# Mutating a minibinder against hydroxyacylglutathione hydrolase

The target is hydroxyacylglutathione hydrolase from Enterobacteriaceae, possibly a single domain of it.

Target sequence: MNLISIPAFQDNYIWVLSENNGRCIIVDPGEAAPVLAAIEENQWQPEAILLTHHHQDHVGGVKQLREKFPSIVVYGPAETQDKGVTQVVGDGDRLSILGHDFPFSLRQVTH

Starting binder sequence: QLPREPRTFTLLSDKDAELVFFFIQRYIQQGSPGTLEEFLRVLEEDGVVSEYVKRILIEMFMIVMRRRRRRRRRRRQ

The predicted pose of the binder on its target:
Amino acid sequence: MNLISIPAFQDNYIWVLSENNGRCIIVDPGEAAPVLAAIEENQWQPEAILLTHHHQDHVGGVKQLREKFPSIVVYGPAETQDKGVTQVVGDGDRLSILGHDFPFSLRQVTH
Amino acid sequence: QLPREPRTFTLLSDKDAELVFFFIQRYIQQGSPGTLEEFLRVLEEDGVVSEYVKRILIEMFMIVMRRRRRRRRRRRQ
Repeated sequence: MNLISIPAFQDNYIWVLSENNGRCIIVDPGEAAPVLAAIEENQWQPEAILLTHHHQDHVGGVKQLREKFPSIVVYGPAETQDKGVTQVVGDGDRLSILGHDFPFSLRQVTH
Repeated sequence: QLPREPRTFTLLSDKDAELVFFFIQRYIQQGSPGTLEEFLRVLEEDGVVSEYVKRILIEMFMIVMRRRRRRRRRRRQ
């Protein structure tokens, strides 16, 4: 399994966790273009997006990725409900993606 | 200003992948500790014992902290 950092904007990263077969998950796609380019170059099949919080430079690519991959599951905390989330999750939830149980973990940032 | 290239980290086991993914969510993307020393204490407290995984997490931390410090100096919003 591989972890890929994808630079986005001037000061952010998008993270991709991929299996050798090309199945992958995308963390905080703040913009779609660099992710879509990486998907094409690596022939990935994205199964899920994971959003950590609501800032635009973490969520801004979700809509375009959902349009390209209509079956993609978008996990996110309650604060991201209006950012293209398909499944709201909370701290300590277990996510079944890529055939594994991954923890969803939040730090207490804002209320 | 030159864009940074994508970087690839090979994860040797599914257990390593779960651990790295947990740290990405919790400490990398959601407001990391302010110093490397604080981050190293977090790694130790959370039971990260593999030196290979520690190196990956430290490199990720350094990348993010360098970018976030530059962003904070330019703009507050």

All structures and changes in binding described here come from computation, not measurement.

## Isoleucine in place of Phe21, glutamate in place of Gly31

Phe21, in the binder's first helix, rests on the target's Leu17, Ile25, Val27, Leu50 and Phe102. The backbone of loop residue Gly31 hydrogen-bonds to the target's Arg107.

The modelled interface is about as good as before, so the starting sequence remains the working design. Ile21 keeps only Leu17 and Phe102, while Glu31 hydrogen-bonds to the target's His55. Loss and gain may cancel.

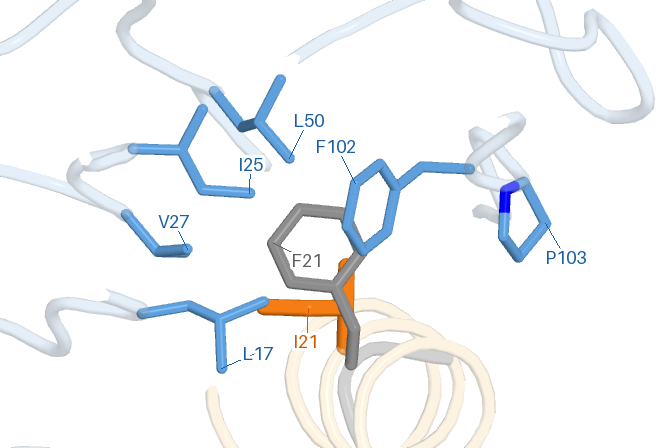
Isoleucine (orange) in place of Phe21 (gray), with the target's Leu17, Ile25, Val27, Leu50 and Phe102 in blue. Here and below, any dashes link polar atoms that lie close in one sampled model; the text follows the consensus of the predictions, so the two can differ.

## Valine in place of Asp14, glutamine in place of Glu18

Both mutations remove an acid from the first helix, where Asp14 meets the target's His100 and Glu18 its Phe102.

The pair is predicted to stabilize the complex and joins the working design. Both contacts persist, and Gln18 adds a hydrogen bond to the backbone of the target's Asp101. Neutral side chains probably suit this stretch, which has an acid of its own.

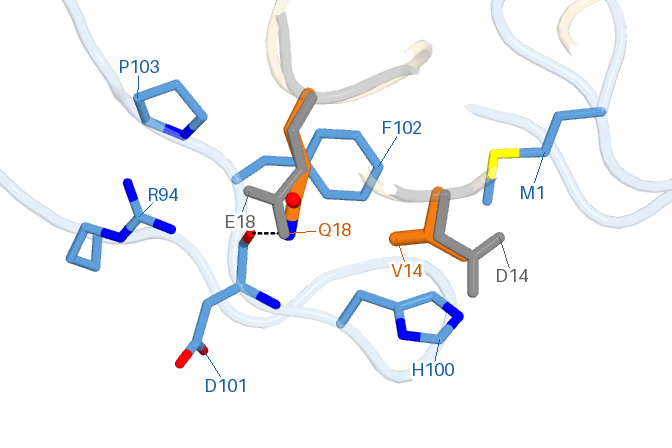
Valine in place of Asp14 and glutamine in place of Glu18, near the target's His100, Asp101 and Phe102.

## Phenylalanine in place of both Val64 and Arg67

In the binder's third helix, both residues touch the target's Tyr13. Arg67 also contacts Pro7 and Asp11 and hydrogen-bonds to the target backbone at Phe9, Gln10 and Asn12.

The modelled interface deteriorates, and the variant is dropped. Both rings touch Tyr13, and Phe67 keeps Asp11, but phenylalanine cannot supply those hydrogen bonds, which may contribute to the loss.

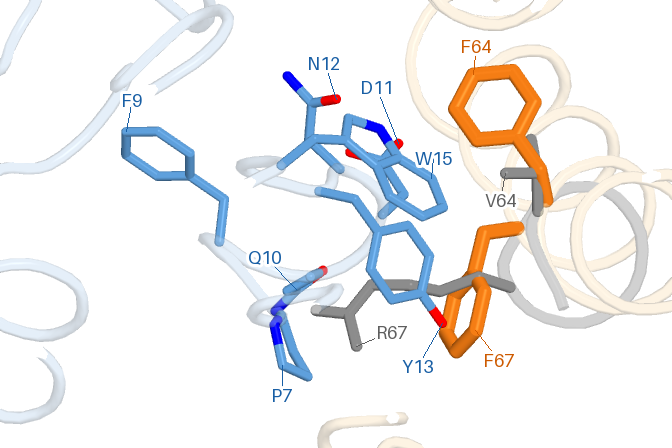
Phenylalanine in place of Val64 and Arg67, beside the target's Phe9 to Tyr13.

## Tryptophan in place of Met60, leucine in place of Arg67

The binder's Met60 lies against the target's Leu3 and Trp15, while Arg67 grips the loop from Phe9 to Asn12.

Predicted stability hardly moves, and the working design stands. Leu67 also lacks the hydrogen bonds, but Trp60 spreads over the target's Ser5, Tyr13 and Trp15, perhaps compensating.

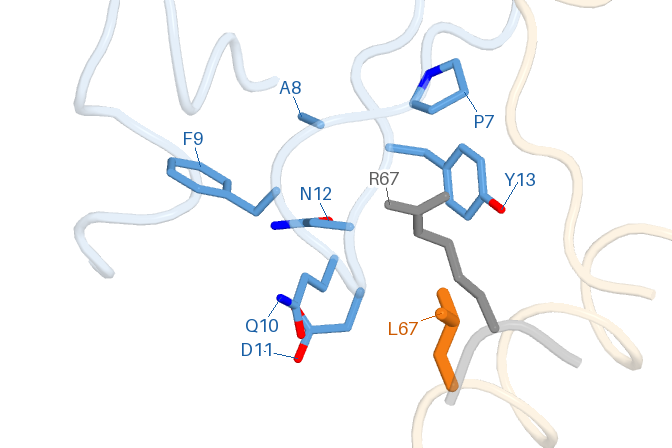
Leucine in place of Arg67, beside the target's Pro7 to Tyr13.

## Isoleucine in place of Val14, asparagine in place of Phe21

The binder's Val14 touches the target's His100, and Phe21 covers the hydrophobic patch around Leu50.

The modelled interface holds level, and neither mutation is kept. Asn21 touches only the target's Leu17 and Phe102, while Ile14 extends to Met1 and Phe102. That extra reach may offset the missing ring.

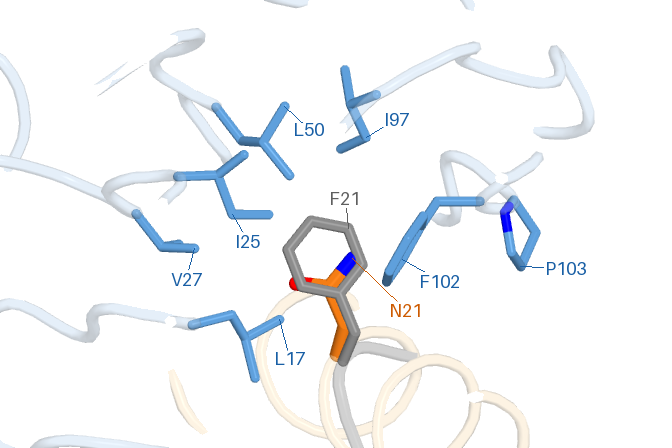
Asparagine in place of Phe21, near the target's Leu17, Leu50 and Phe102.

## Arginine in place of Leu11, tyrosine in place of Arg26, glutamine in place of Tyr27, valine in place of Ile63

Leu11, on the binder's strand, contacts the target's Met1 and Leu3. Arg26 hydrogen-bonds to the target's Ser105 and Leu106, Tyr27 grazes its Arg107, and Ile63 meets its Tyr13.

This set is predicted to destabilize the complex greatly and is discarded. Arg11 loses Leu3, Tyr26 trades its hydrogen bonds for contact with Arg107, and Gln27 has no lasting partner, though Val63 keeps Tyr13. The losses plausibly add up.

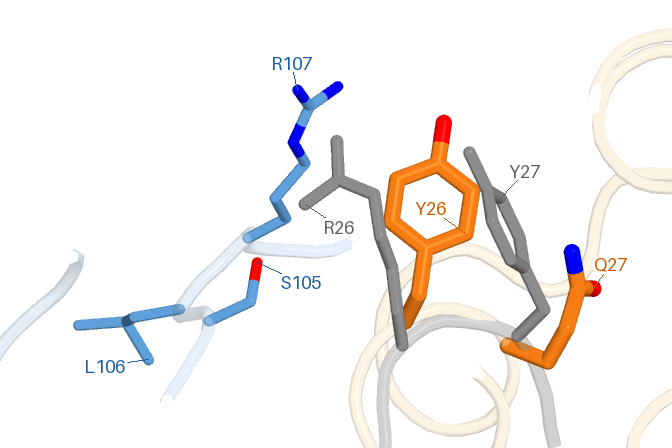
Tyrosine in place of Arg26 and glutamine in place of Tyr27, near the target's Ser105 to Arg107.

## Proline in place of Arg7, tyrosine in place of Arg67

The binder's Arg7 pairs backbone to backbone with the target's Ser5, and Arg67 holds the Phe9 loop.

Here the modelled interface deteriorates, so the working design stays. Pro7 preserves the pairing. Tyr67 hydrogen-bonds to the target's Tyr13, possibly a poor exchange for the loop backbone, although either mutation could be responsible.

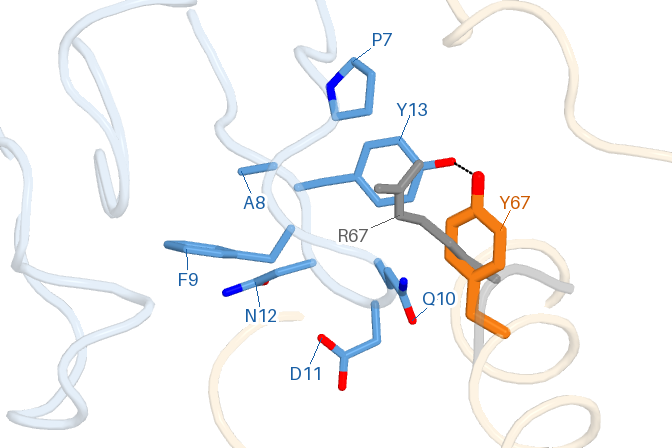
Tyrosine in place of Arg67, beside the target's Pro7 to Tyr13.

## Glutamate in place of Thr10, valine in place of Phe22, methionine in place of Gln25, leucine in place of Ile63

The binder's Thr10 brushes the target's first residues, Phe22 contacts its Pro103 and Ser105, and Ile63 its Tyr13. Gln25 sits against the target's Leu50, Thr52 and Phe104, hydrogen-bonding to nearby backbone.

The modelled interface improves, and all four mutations carry forward. Met25 keeps that packing without the hydrogen bonds, Val22 retains only Pro103, and the other two change little. Flexible, nonpolar methionine may suit this largely hydrophobic site, but its contribution is not isolated.

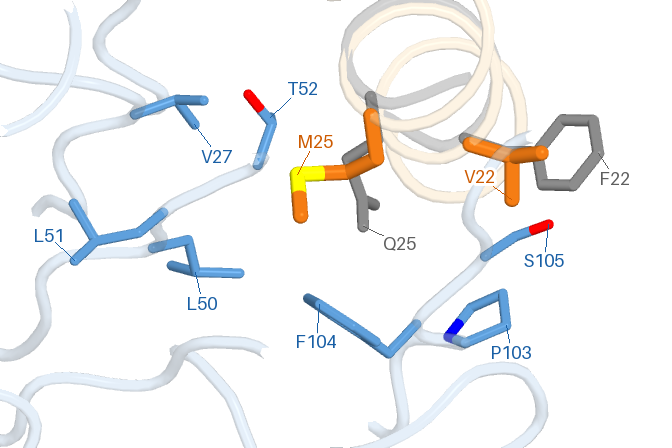
Methionine in place of Gln25 and valine in place of Phe22, near the target's Leu50, Thr52, Pro103 and Phe104.

## Phenylalanine in place of Leu63, glutamate in place of Arg71

The binder's Leu63 touches the target's Tyr13, and Arg71 forms a salt bridge with its Asp11.

These mutations are predicted to destabilize the complex and are left behind. Phe63 still meets Tyr13, while Glu71 lies against Gln10 and Asp11. Repulsion between the two acids is a plausible cause, though the larger ring may also matter.

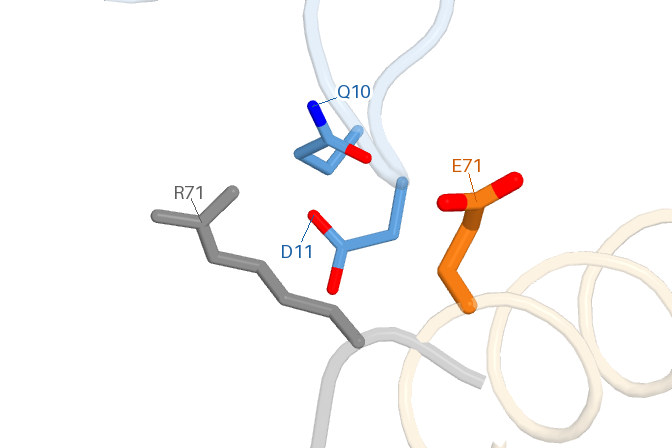
Glutamate in place of Arg71, beside the target's Gln10 and Asp11.

## Lysine in place of Arg67, alanine in place of Arg71

Both binder arginines engage the target's Phe9 loop, Arg67 through backbone hydrogen bonds and Arg71 through the salt bridge.

Together the mutations are predicted to stabilize the complex, and they enter the working design. Lys67 hydrogen-bonds to the backbone of the target's Phe9 and lies along Gln10 to Tyr13, and Ala71 touches Gln10 and Asp11. The salt bridge appears dispensable. The local contacts do not explain the gain, though the binder's Met25 now also reaches the target's Val27 and Leu106.

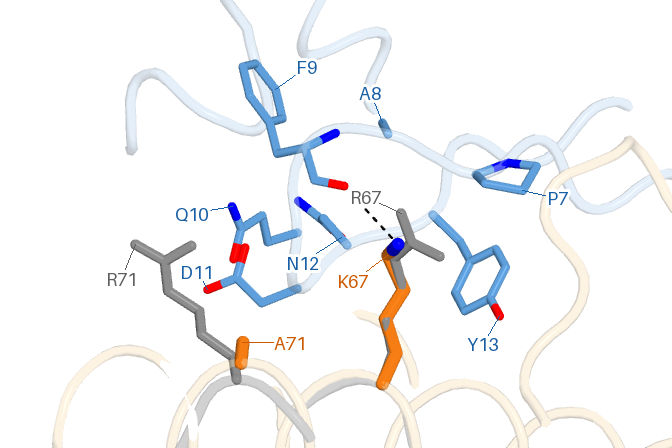
Lysine in place of Arg67 and alanine in place of Arg71, beside the target's Phe9 to Tyr13.

## Phenylalanine in place of both Val22 and Gln30

The binder's Val22 rests on the target's Pro103, and Gln30 skims its Thr52, His53 and Leu106.

The modelled interface deteriorates sharply, and the variant is set aside. Phe22 regains Ser105, and Phe30 presses against Thr52, His53 and Arg107. The binder's Gln29 loses the target's His58, suggesting that added bulk disturbs its neighbors.

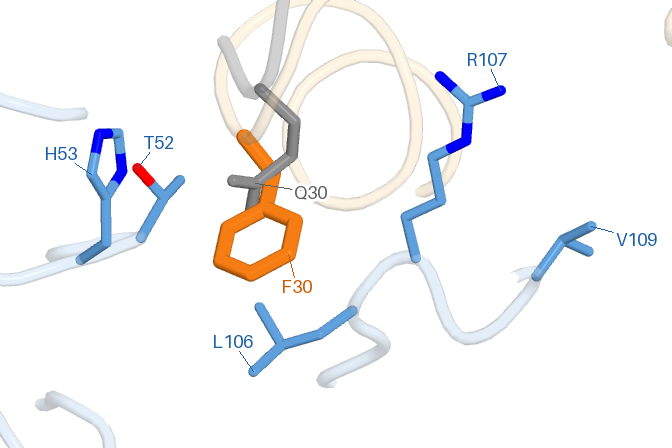
Phenylalanine in place of Gln30, near the target's Thr52, His53 and Arg107.

## Glutamate in place of both Phe9 and Leu63, leucine in place of Phe21, isoleucine in place of Gln29

The binder's Phe9 pairs with and covers the target's Leu3, Phe21 sits by Leu50, and Leu63 meets Tyr13. Gln29 hydrogen-bonds to the target's Trp15, Asp28 and Tyr13 backbone.

A large destabilization is predicted, and nothing is kept. Glu9 loses Leu3, and Ile29 merely touches Asp28. Leu21 retains Leu50 and Phe102, and Glu63 hydrogen-bonds to Tyr13. The disrupted strand pairing and Gln29 network are the likeliest causes.

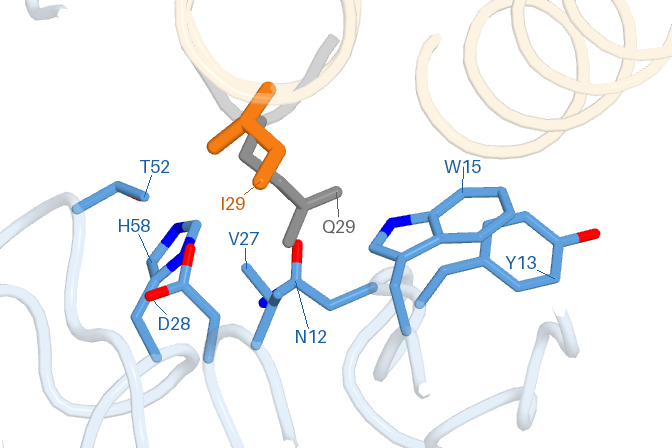
Isoleucine in place of Gln29, near the target's Tyr13, Trp15 and Asp28.

## Methionine in place of Phe21, alanine in place of Glu45

The binder's Phe21 contacts the target's Ile25, Leu50 and Phe102. Glu45, in the second helix, has no lasting target contact.

The modelled interface is essentially unchanged, as is the working design. Ala45 also makes no steady contact, and Met21 finds the target's Leu17, Val27 and Phe102. This patch apparently does not require a ring.

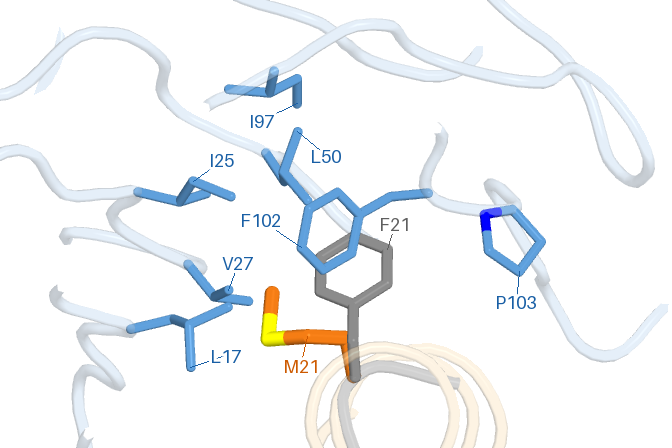
Methionine in place of Phe21, near the target's Leu17, Val27 and Phe102.

## Arginine in place of both Glu5 and Lys67, aspartate in place of Phe9, serine in place of Gln18

The binder's Glu5 grazes the target's Ser5 and Pro7, and Phe9 pairs with Leu3. Gln18 and Lys67 hydrogen-bond to the target backbone at Asp101 and Phe9, respectively.

The modelled interface deteriorates severely, and the variant is dropped. Arg5 touches the target's Ile4 and Arg67 recovers its hydrogen bonds, but Ser18 loses Asp101 and Asp9 has no stable partner. The binder's Arg7 also unpairs from Ser5, so a loosened strand may be responsible.

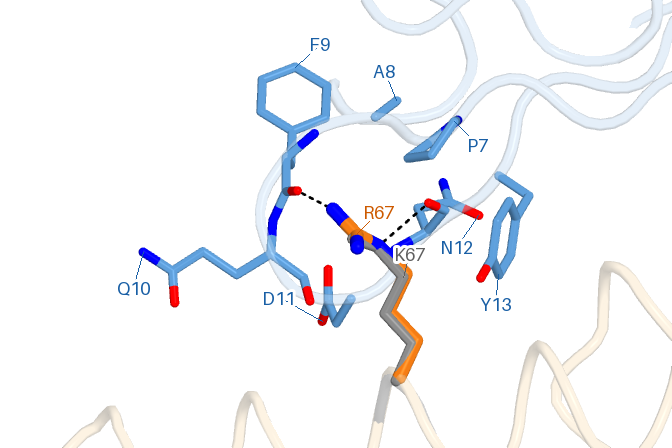
Arginine in place of Lys67, beside the target's Pro7 to Tyr13.

## Valine in place of Arg7, alanine in place of Ser32

The binder's Arg7 pairs with the target's Ser5, and loop residue Ser32 brushes its Arg107.

The variant is predicted to destabilize the complex and is not adopted. Val7 maintains the pairing and Ala32 loses only a faint contact, which leaves the result largely unexplained.

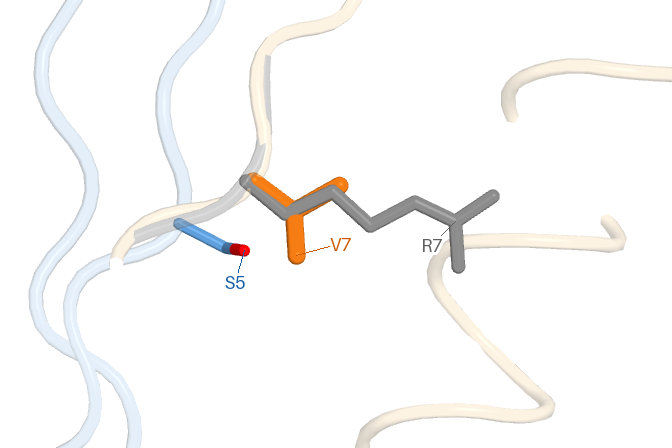
Valine in place of Arg7, beside the target's Ser5.

## Phenylalanine in place of both Leu11 and Val14, tyrosine in place of Phe21, lysine in place of Arg68

The binder's Leu11 contacts the target's Met1 and Leu3, Val14 its His100, and Phe21 its Leu50 patch. Arg68 only skims the target's Asp11.

Modelling shows a steep deterioration of the interface, so the working design stands. Phe11 keeps its partners, Phe14 adds Met1, Tyr21 hydrogen-bonds to the Pro103 backbone, and Lys68 loses touch. Three enlarged side chains may crowd the interface, since the binder's Gln18 slips off Phe102.

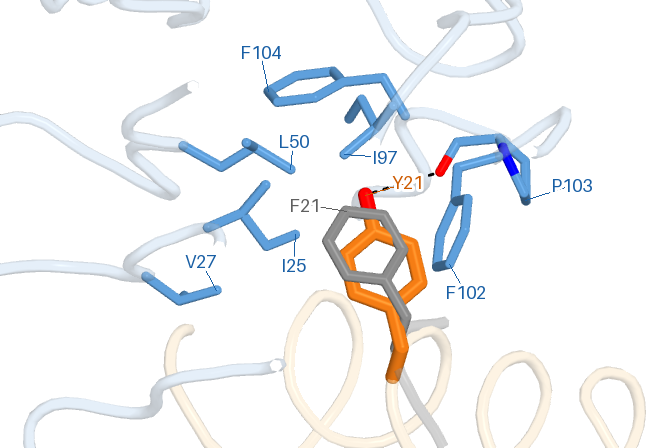
Tyrosine in place of Phe21, near the target's Leu50, Phe102 and Pro103.

## Valine in place of Phe9, histidine in place of both Gln18 and Gln30, isoleucine in place of Met25

The binder's Phe9 covers the target's Leu3, Gln18 hydrogen-bonds to Asp101, and Gln30 brushes Thr52, His53 and Leu106. Met25 spans the target's Val27, Leu50, Thr52, Phe104 and Leu106.

The combination is predicted to be strongly destabilizing and is discarded. Val9 keeps only its backbone pairing, His18 loses the hydrogen bond, and Ile25 reaches just Leu50 and Thr52. His30 settles on Leu106, probably too little to offset the thinner packing.

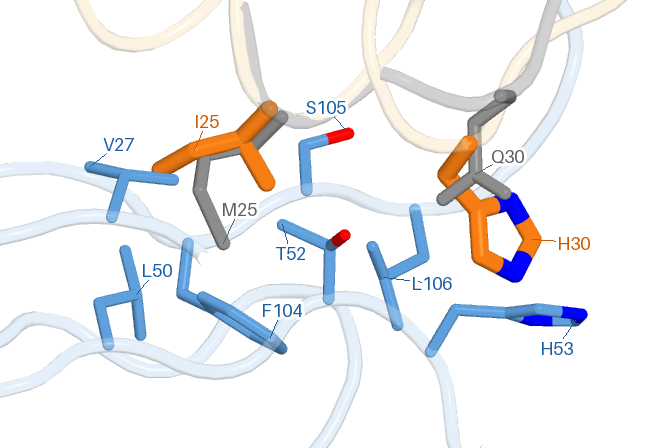
Isoleucine in place of Met25 and histidine in place of Gln30, near the target's Leu50, Thr52 and Leu106.

## Isoleucine in place of both Pro6 and Val64, glutamate in place of Gln18, phenylalanine in place of Leu63

The binder's Pro6 rests on the target's Ile6, Gln18 hydrogen-bonds to Asp101, and Leu63 and Val64 share Tyr13.

The modelled interface deteriorates markedly, and these mutations are dropped. The new isoleucine at position 6 only grazes the target, Glu18 loses the hydrogen bond, and Ile64 leaves Tyr13, although Phe63 stays on it. Several small losses may combine.

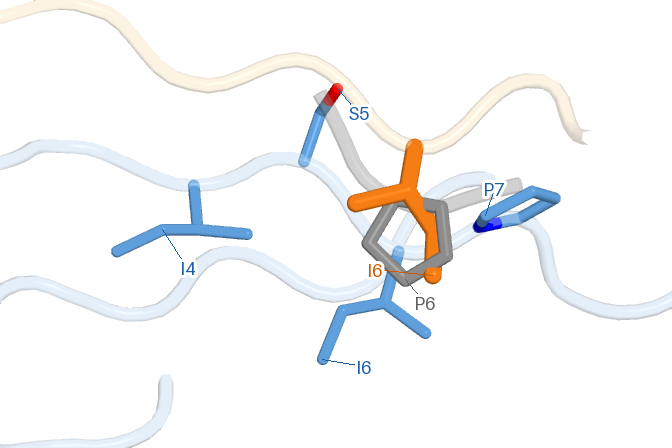
Isoleucine in place of Pro6, beside the target's Ile4 to Pro7.

## What the predictions favor

The best design carries Glu10, Val14, Gln18, Val22, Met25, Leu63, Lys67 and Ala71. It is predicted to form a far more stable complex than the starting binder, with a confidently modelled interface.

Final sequence: QLPREPRTFELLSVKDAQLVFVFIMRYIQQGSPGTLEEFLRVLEEDGVVSEYVKRILIEMFMLVMRKRRRARRRRRQ

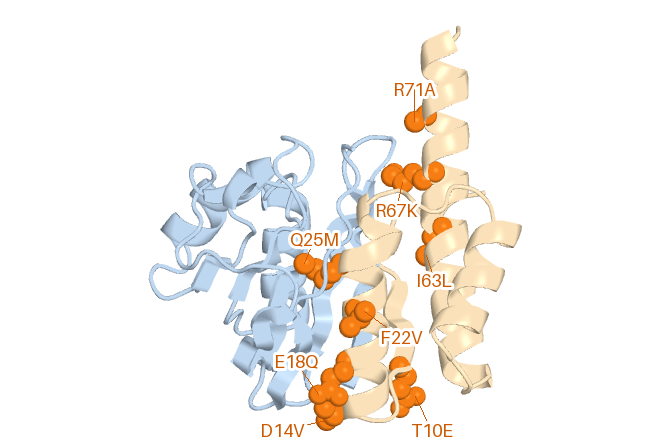
The final complex, with the target pale blue, the binder pale orange and mutated side chains as orange spheres.

Because mutations came in groups, individual preferences remain inferences. The predictions favor a binder strand paired through positions 7, 9 and 11 with the target's Ser5, Leu3 and Met1, with Phe9 and Leu11 covering Leu3.

Along the binder's first helix, they favor neutral residues at 14 and 18, methionine at 25 reaching toward the target's Leu50 and Phe104, and hydrogen bonds from Arg26 and Gln29. Position 21 keeps phenylalanine but appears tolerant. In the third helix, they favor nonpolar residues at 60, 63 and 64 against the target's Trp15 and Tyr13, with lysine at 67 and alanine at 71 beside its Asp11 loop.

The modelled results argue against acids at binder positions 9, 18 and 71, aromatic rings at 30, 63 and 67, and enlarging several neighboring side chains at once.